Target: TPR repeat-containing protein from Shewanella sp. HN-41

Target sequence: MFIKSEQFFDAKLALKELCHLSPRYLTKLAHLEFLTGDSLAAVNTYNEYLSQFGEDIHAWIALANVFIRLGAIESAQIALNYVLSVEPDNKQATTLLSSLS

Starting nanobody, numbered sequentially: QVQLQESGGGLVQAGGSLRLSCAASGNISSLLHSGWYRQAPGKERELVAGILRGGGTRYADSVKGRFTISRDNAKNTVYLQMNSLKPEDTAVYYCAVIILRRGETAELAMYWGQGTQVTVSS

Co-folded model of the target and the binder:
């Protein structure tokens, strides 16, 4: 299990280059940043993605999970409440939001 | 700090139209979402229409085809054109924005207007 192995760092560099060509890779980069413990970078990368693909509910939920790890509970709640305002029957957002109160 | 000022509410006959405005002041460069929400008496607040930073729009099913959200970036103003109004549209309408703030940490912030009453008489 090599979360911060040279192979992870090589994957991050490759994904960063791919993001210059296509912003669709931003969620993959953000997820890898999250998995490797770089949660602040993951927030910034999800934000860049959402500025272009803000309709992607999955990414809003993923961002909420990053905020939860950071202890930024109000930010997680804002993201999850946005998900529920668009998709009121979203069970993942409902479950996560209830676990924060 | 962001402040939001709604205007354009009022009393209108069923079938009529209103145009709501939400003028934003402050630092909105990191804004992810602007939206109109409404709350009728005894009901929960619901998203009526939203516009994302990238321009994508979203509408509640009950208003699709009748309401149109738009944005004038030069004036930092979001509009809700409400046509074919029904008594069921009676509510307080709120403008809200979601902003990513960066500083020592990154966080989301949500700002709300004070609300404007829309009353649709039958």
């Amino acid at each position: 299990m090599f979360i911060k192995s040279e192979q992870f760092f090589d994957a991050k560099l490759a994904l960063k280059e791919l993001c210059h060509l296509s912003p669709r890779y931003l969620t993959k980069l953000a997820h890898l940043e999250f998995l490797t413990g770089d949660s602040l970078a993951a927030v910034n990368t999800y934000n860049e993605y959402l500025s272009q693909f803000g309709e992607d509910i999955h990414a809003w939920i993923a961002l909420a999970n990053v905020f939860i790890r950071l202890g930024a509970i109000e930010s997680a709640q804002i993201a999850l409440n946005y998900v529920l305002s668009v998709e009121p029957d979203n069970k993942q957002a409902t479950t996560l939001l209830s676990s924060l109160s | 700090q962001v402040q939001l000022q709604e205007s354009g509410g009022g009393l209108v006959q069923a079938g009529g139209s209103l145009r709501l405005s939400c003028a934003a002041s402050g630092n909105i460069s990191s804004l992810l979402h602007s939206g109109w929400y409404r709350q009728a008496p005894g009901k929960e607040r619901e998203l009526v229409a939203g516009i994302l930073r990238g321009g994508g729009t979203r509408y509640a099913d009950s208003v699709k085809g009748r309401f149109t959200i738009s944005r004038d970036n030069a004036k930092n103003t979001v509009y809700l054109q409400m046509n074919s109004l029904k008594p069921e549209d009676t509510a307080v309408y709120y403008c809200a924005v979601i902003i990513l703030r960066r500083g020592e940490t990154a966080e989301l912030a949500m700002y709300w207007g004070q609300g404007t009453q829309v009353t649709v008489s039958s």

All structures and changes in binding described here are computed predictions, not measurements.

## Mutant 1

Q: What happens to binding when the starting nanobody, our first baseline, carries L52→Y, I98→V and A106→G?

A: Binding probably deteriorates sharply. Binder L52, in CDR2, rests on target loop residues G54 and E55, while in CDR3, I98 meets target I78 and Y82, and A106 meets target V43. Trimming both CDR3 side chains may sacrifice hydrophobic contact, but the mutant has no reliable pose to confirm this. The baseline stays.

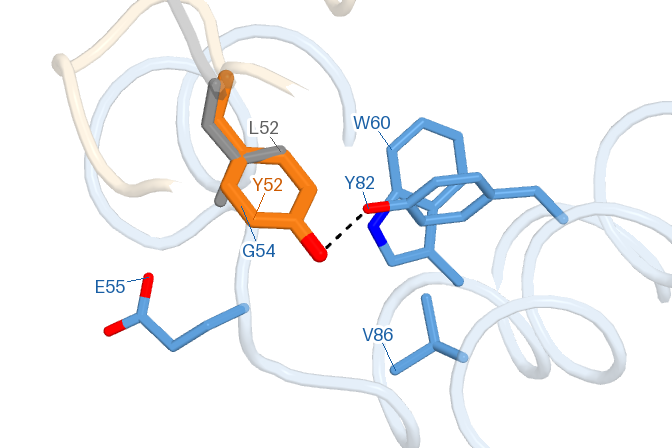
Binder L52→Y near target G54, E55 and W60, with the old side chain gray, the new one orange and target residues blue. Each close-up shows one of several predicted models, with close polar atoms joined by dashes; the discussion ignores those that don't recur across predictions.

## Mutant 2

Q: Would G54→D, R58→D and L108→F disrupt binding?

A: Yes, severe disruption is predicted, so none is kept. In the baseline, binder G54 makes a backbone hydrogen bond with target S51, and R58 touches target V86. Binder L108, in CDR3, nestles among target F67, S75, I78 and A79, its backbone hydrogen-bonded to S75. A ring might crowd that site, though no dependable structure emerges.

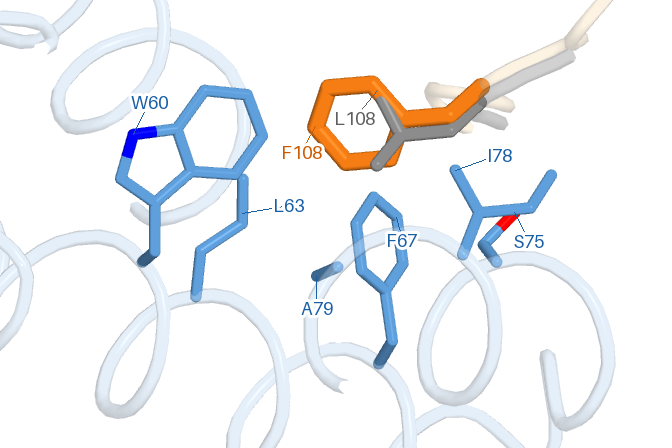
Binder L108→F, overlaid on the baseline pose, near target F67, S75 and I78.

## Mutant 3

Q: Could you tell me whether R58→K and L108→K make a weaker binder?

A: Yes, a much weaker one is predicted, with no clear placement on the target. Lysine preserves the charge at binder position 58 but brings a new charge to the largely nonpolar site around L108, which seems the likelier problem. The baseline stands.

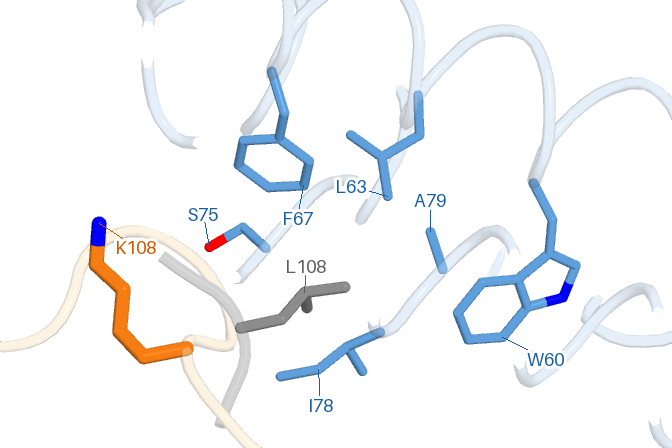
Binder L108→K, overlaid on the baseline pose, near target L63, F67 and I78.

## Mutant 4

Q: What happens with L32→F, L100→F and L108→K?

A: Binding probably falls steeply, and all three are dropped. Binder L32, in CDR1, normally lies against target S51 and W60, and L100, in CDR3, against target N47. The new contacts are unresolved. Lysine at 108 again is suspect, although either ring could contribute.

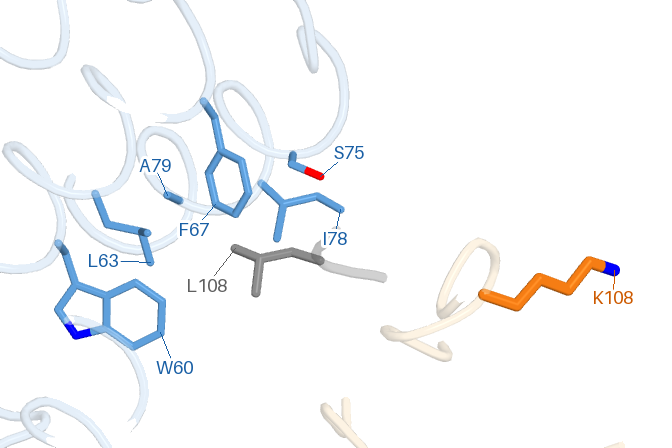
Binder L108→K, overlaid on the baseline pose, beside target F67, I78 and A79.

## Mutant 5

Q: Would L32→I and G54→R disrupt binding?

A: No, predicted binding looks undisturbed. Binder I32 keeps target W60 and trades S51 for N47. Binder R54 gives up the backbone bond to target S51 but forms a salt bridge with target E48 and leans on Q52. Binder L52 also picks up target Q52 and F53. Gains and losses may cancel, and the baseline is retained.

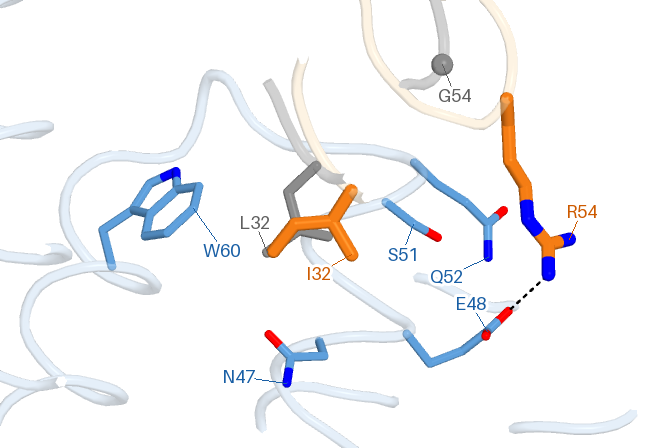
Binder L32→I and G54→R with target N47, E48, S51, Q52 and W60.

## Mutant 6

Q: Do L32→F and R53→W make a weaker binder?

A: Yes, far weaker in the prediction, and neither is adopted. Binder L32 and the CDR2 residue R53 both touch target S51 in the baseline. Two bulky aromatics may overcrowd this stretch of helix, but the pose is too uncertain to show it.

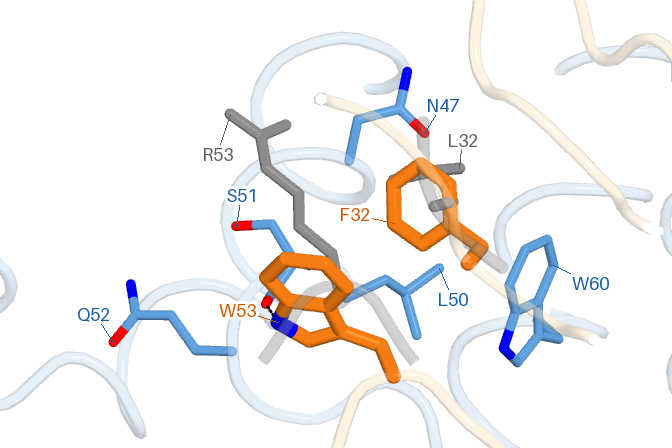
Binder L32→F and R53→W near target L50, S51 and W60.

## Mutant 7

Q: What happens when the binder carries R58→A, L100→G and L108→W?

A: Binding probably suffers badly, and no trustworthy complex is found. Alanine and glycine remove side chains that reached target V86 and N47, respectively, while tryptophan may be too large for the leucine site beside target F67. The baseline is unchanged.

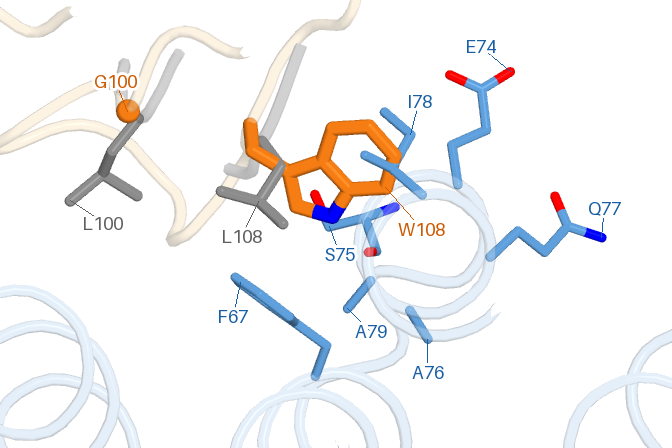
Binder L108→W and L100→G, overlaid on the baseline pose, with target F67, S75 and I78.

## Mutant 8

Q: Would L52→Y, G54→S and L108→G disrupt binding?

A: Yes, heavy disruption is expected, so the set is discarded. Glycine at binder position 108 leaves no side chain to fill the space between target F67 and I78. The two CDR2 substitutions, near target S51 and E55, cannot be judged separately, and the mutant's contacts remain unknown.

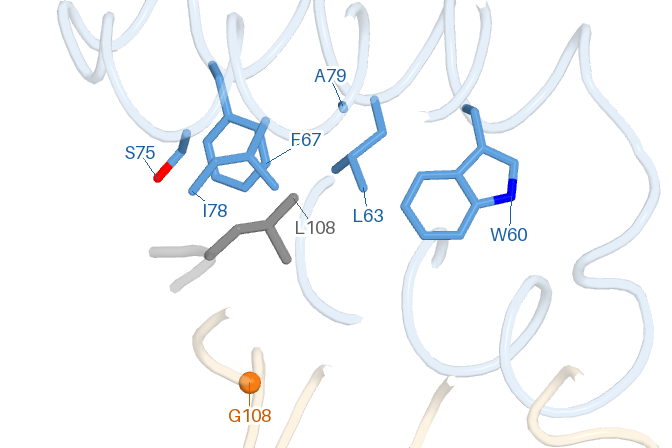
Binder L108→G, overlaid on the baseline pose, near target F67, S75 and I78.

## Mutant 9

Q: Might L32→V, L52→F and A106→L make a weaker binder?

A: Not weaker; predicted to be stronger, in fact. Binder V32 keeps target W60 but loses S51. F52 holds target G54 and exchanges E55 for the aromatic W60 and Y82. Binder L106 reaches target L40 as well as V43, which binder L100 now also touches. Broader hydrophobic contact plausibly explains the gain, though no substitution is tested alone. This becomes the baseline.

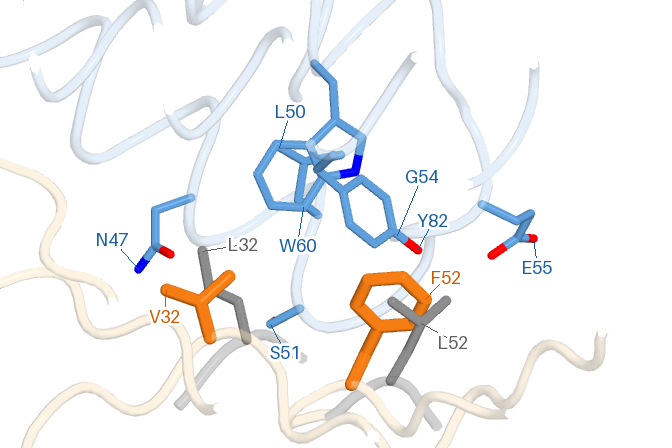
Binder L52→F and L32→V with target S51, G54, W60 and Y82.

## Mutant 10

Q: What happens with F52→G, R58→A and I98→E?

A: Binding probably drops a long way, and the pose becomes uncertain. The binder loses the ring that met target W60 and Y82, shortens the side chain at target V86, and places a charge where it touched the nonpolar target I78. Any of these could be costly. Mutant 9 remains the baseline.

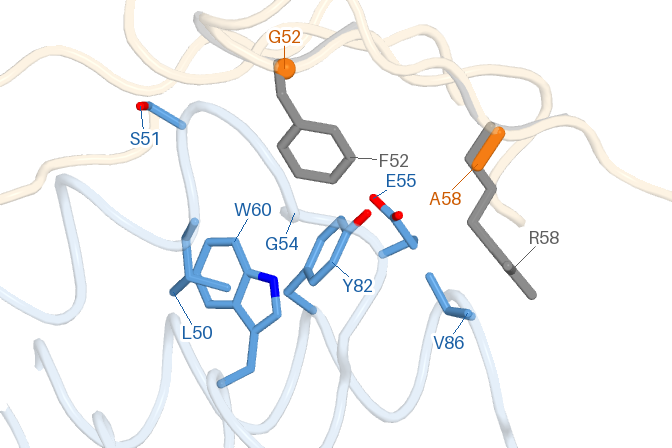
Binder F52→G and R58→A, overlaid on the baseline pose, near target W60, Y82 and V86.

## Mutant 11

Q: Would H33→F and E107→D disrupt binding?

A: No, they are predicted to enhance it. Binder F33, in CDR1, sits on target Y82 as histidine did, and the less polar ring may suit it better. D107, like the glutamate, only grazes target F67 and S75. Binder R102 regains its hydrogen bond to target N44, while L100 loses target V43. Both substitutions enter the baseline.

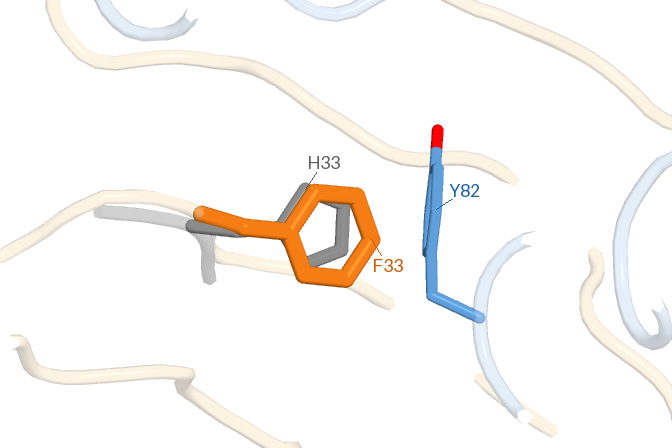
Binder H33→F beside target Y82.

## Mutant 12

Q: Is the binder weaker with V32→L, R53→Y, L108→A and A109→L?

A: Yes, it is predicted to be much weaker, with no convincing pose. Binder position 32 returns to its original residue by target W60, position 53 gains a ring by target S51, and position 109 grows at the fringe of target I78. Alanine at 108 may underfill the site beside target F67. Mutant 11 stays the baseline.

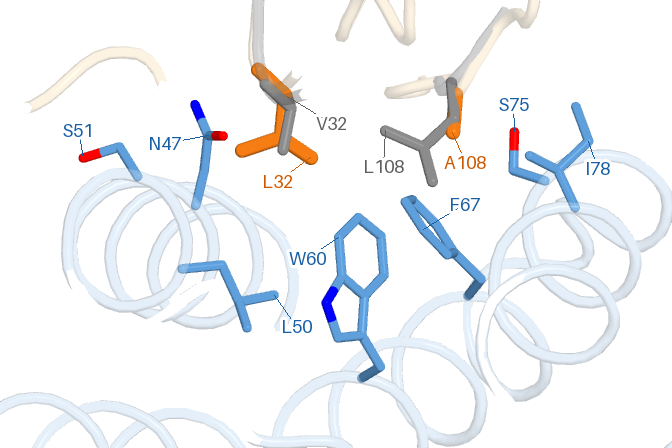
Binder L108→A and V32→L near target W60, F67 and I78.

## Mutant 13

Q: What happens when the binder carries V32→L, G56→S and M110→Q?

A: Binding probably improves. Binder L32 reaches target L50 and S51 in addition to W60, so its extra length may help. S56, in CDR2, brushes target Q52 and G54 as well as E55, which glycine already skimmed. Q110, in CDR3, keeps methionine's contact with target I78. All three are carried forward and share the credit.

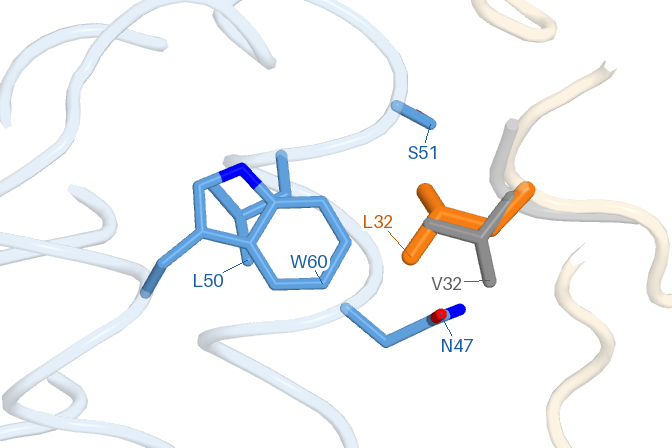
Binder V32→L with target L50, S51 and W60.

## Mutant 14

Q: Would S56→A, R58→Q, L100→F and L108→N disrupt binding?

A: Yes, the predicted loss is large, and the complex is poorly defined. Asparagine is near leucine's size but polar, so it probably suits target F67 and I78 badly. The other substitutions, by target E55, V86 and N47, cannot be disentangled. Mutant 13 remains the baseline.

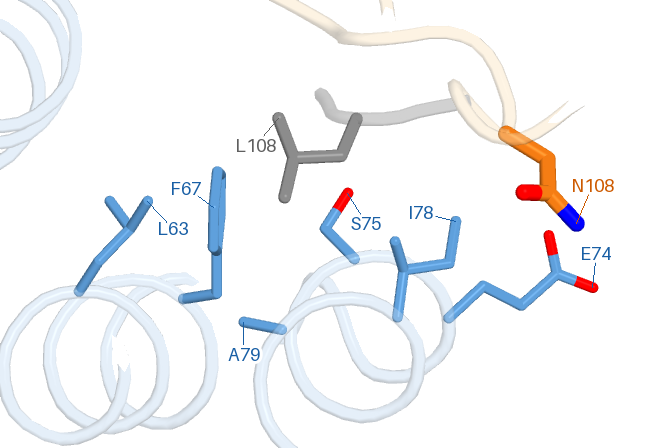
Binder L108→N, overlaid on the baseline pose, near target F67, S75 and I78.

## Mutant 15

Q: Could you tell me whether G54→S, L100→F, D107→R and A109→E make a weaker binder?

A: No, a stronger one is predicted. Binder F100 covers target V43 as well as N47. S54 swaps the backbone bond to target S51 for contact with Q52. R107 and E109 stay peripheral, like their predecessors. Binder F52, I98 and L108 add target E55, W60 and A79, respectively. S54 and F100 appeared earlier only alongside substitutions of L108, which may explain those losses. This is the new baseline.

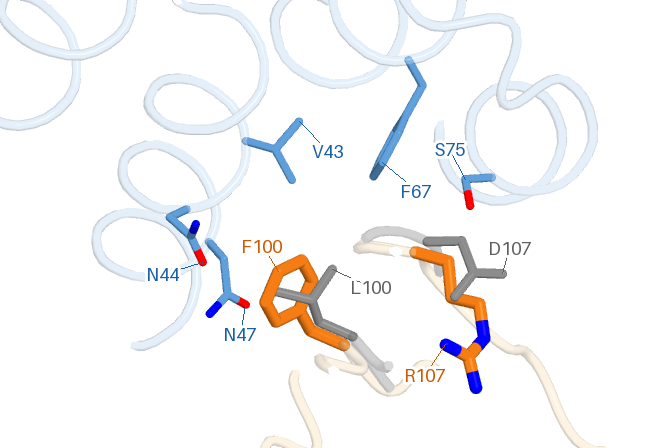
Binder L100→F and D107→R with target V43, N47, F67 and S75.

## Mutant 16

Q: What happens with L32→F, F33→H and R58→I?

A: Binding probably deteriorates. Binder F32 keeps target W60 and trades S51 for N47 and L50. H33 stays on target Y82 and adds a hydrogen bond to it, while I58 leaves target V86 for E55. The contacts do not clearly explain the decline, and none of the three is kept.

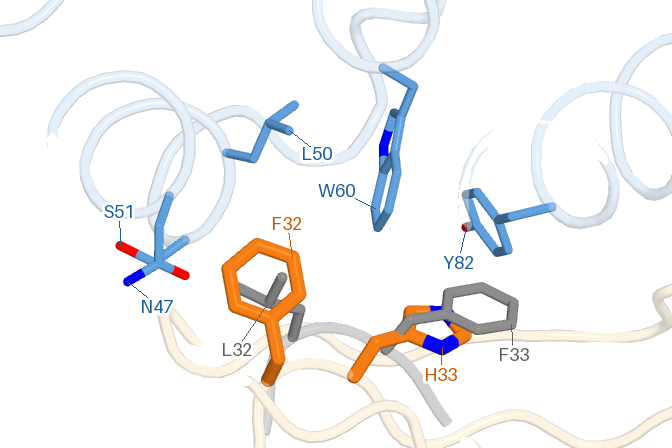
Binder L32→F and F33→H with target N47, L50, W60 and Y82.

## The final design

Mutant 15 is the best overall and is predicted to bind far better than the start, with a confidently modelled interface. It carries H33→F, L52→F, G54→S, G56→S, L100→F, A106→L, E107→R, A109→E and M110→Q.

Final sequence: QVQLQESGGGLVQAGGSLRLSCAASGNISSLLFSGWYRQAPGKERELVAGIFRSGSTRYADSVKGRFTISRDNAKNTVYLQMNSLKPEDTAVYYCAVIIFRRGETLRLEQYWGQGTQVTVSS

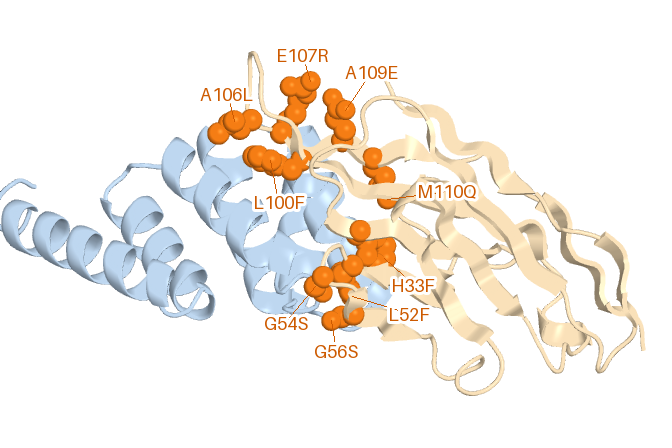
The final complex, with the target pale blue, the binder pale orange and side chains that differ from the start as orange spheres.

## What this target wants

The predictions favor hydrophobic side chains fitted to the target's helices. Leucine at binder position 108, against target F67, S75, I78 and A79, looks central: larger, smaller, polar and charged replacements all accompany steep predicted losses, though none is tested alone.

Around target W60 and Y82, the favored binder residues are L32, F33, F52 and I98. On the helix bearing target L40, V43, N44 and N47, they are F100 and L106, with R102 supplying a hydrogen bond. Binder R53 and R58 are best left in place, since every mutant altering either fares worse. Binder positions 54, 56, 107, 109 and 110 can accept polar side chains.

Besides replacing L108, the predictions argue against phenylalanine at binder position 32, tyrosine or glycine at 52, and a smaller or charged residue at 98, although each of these appears only in combination with other substitutions.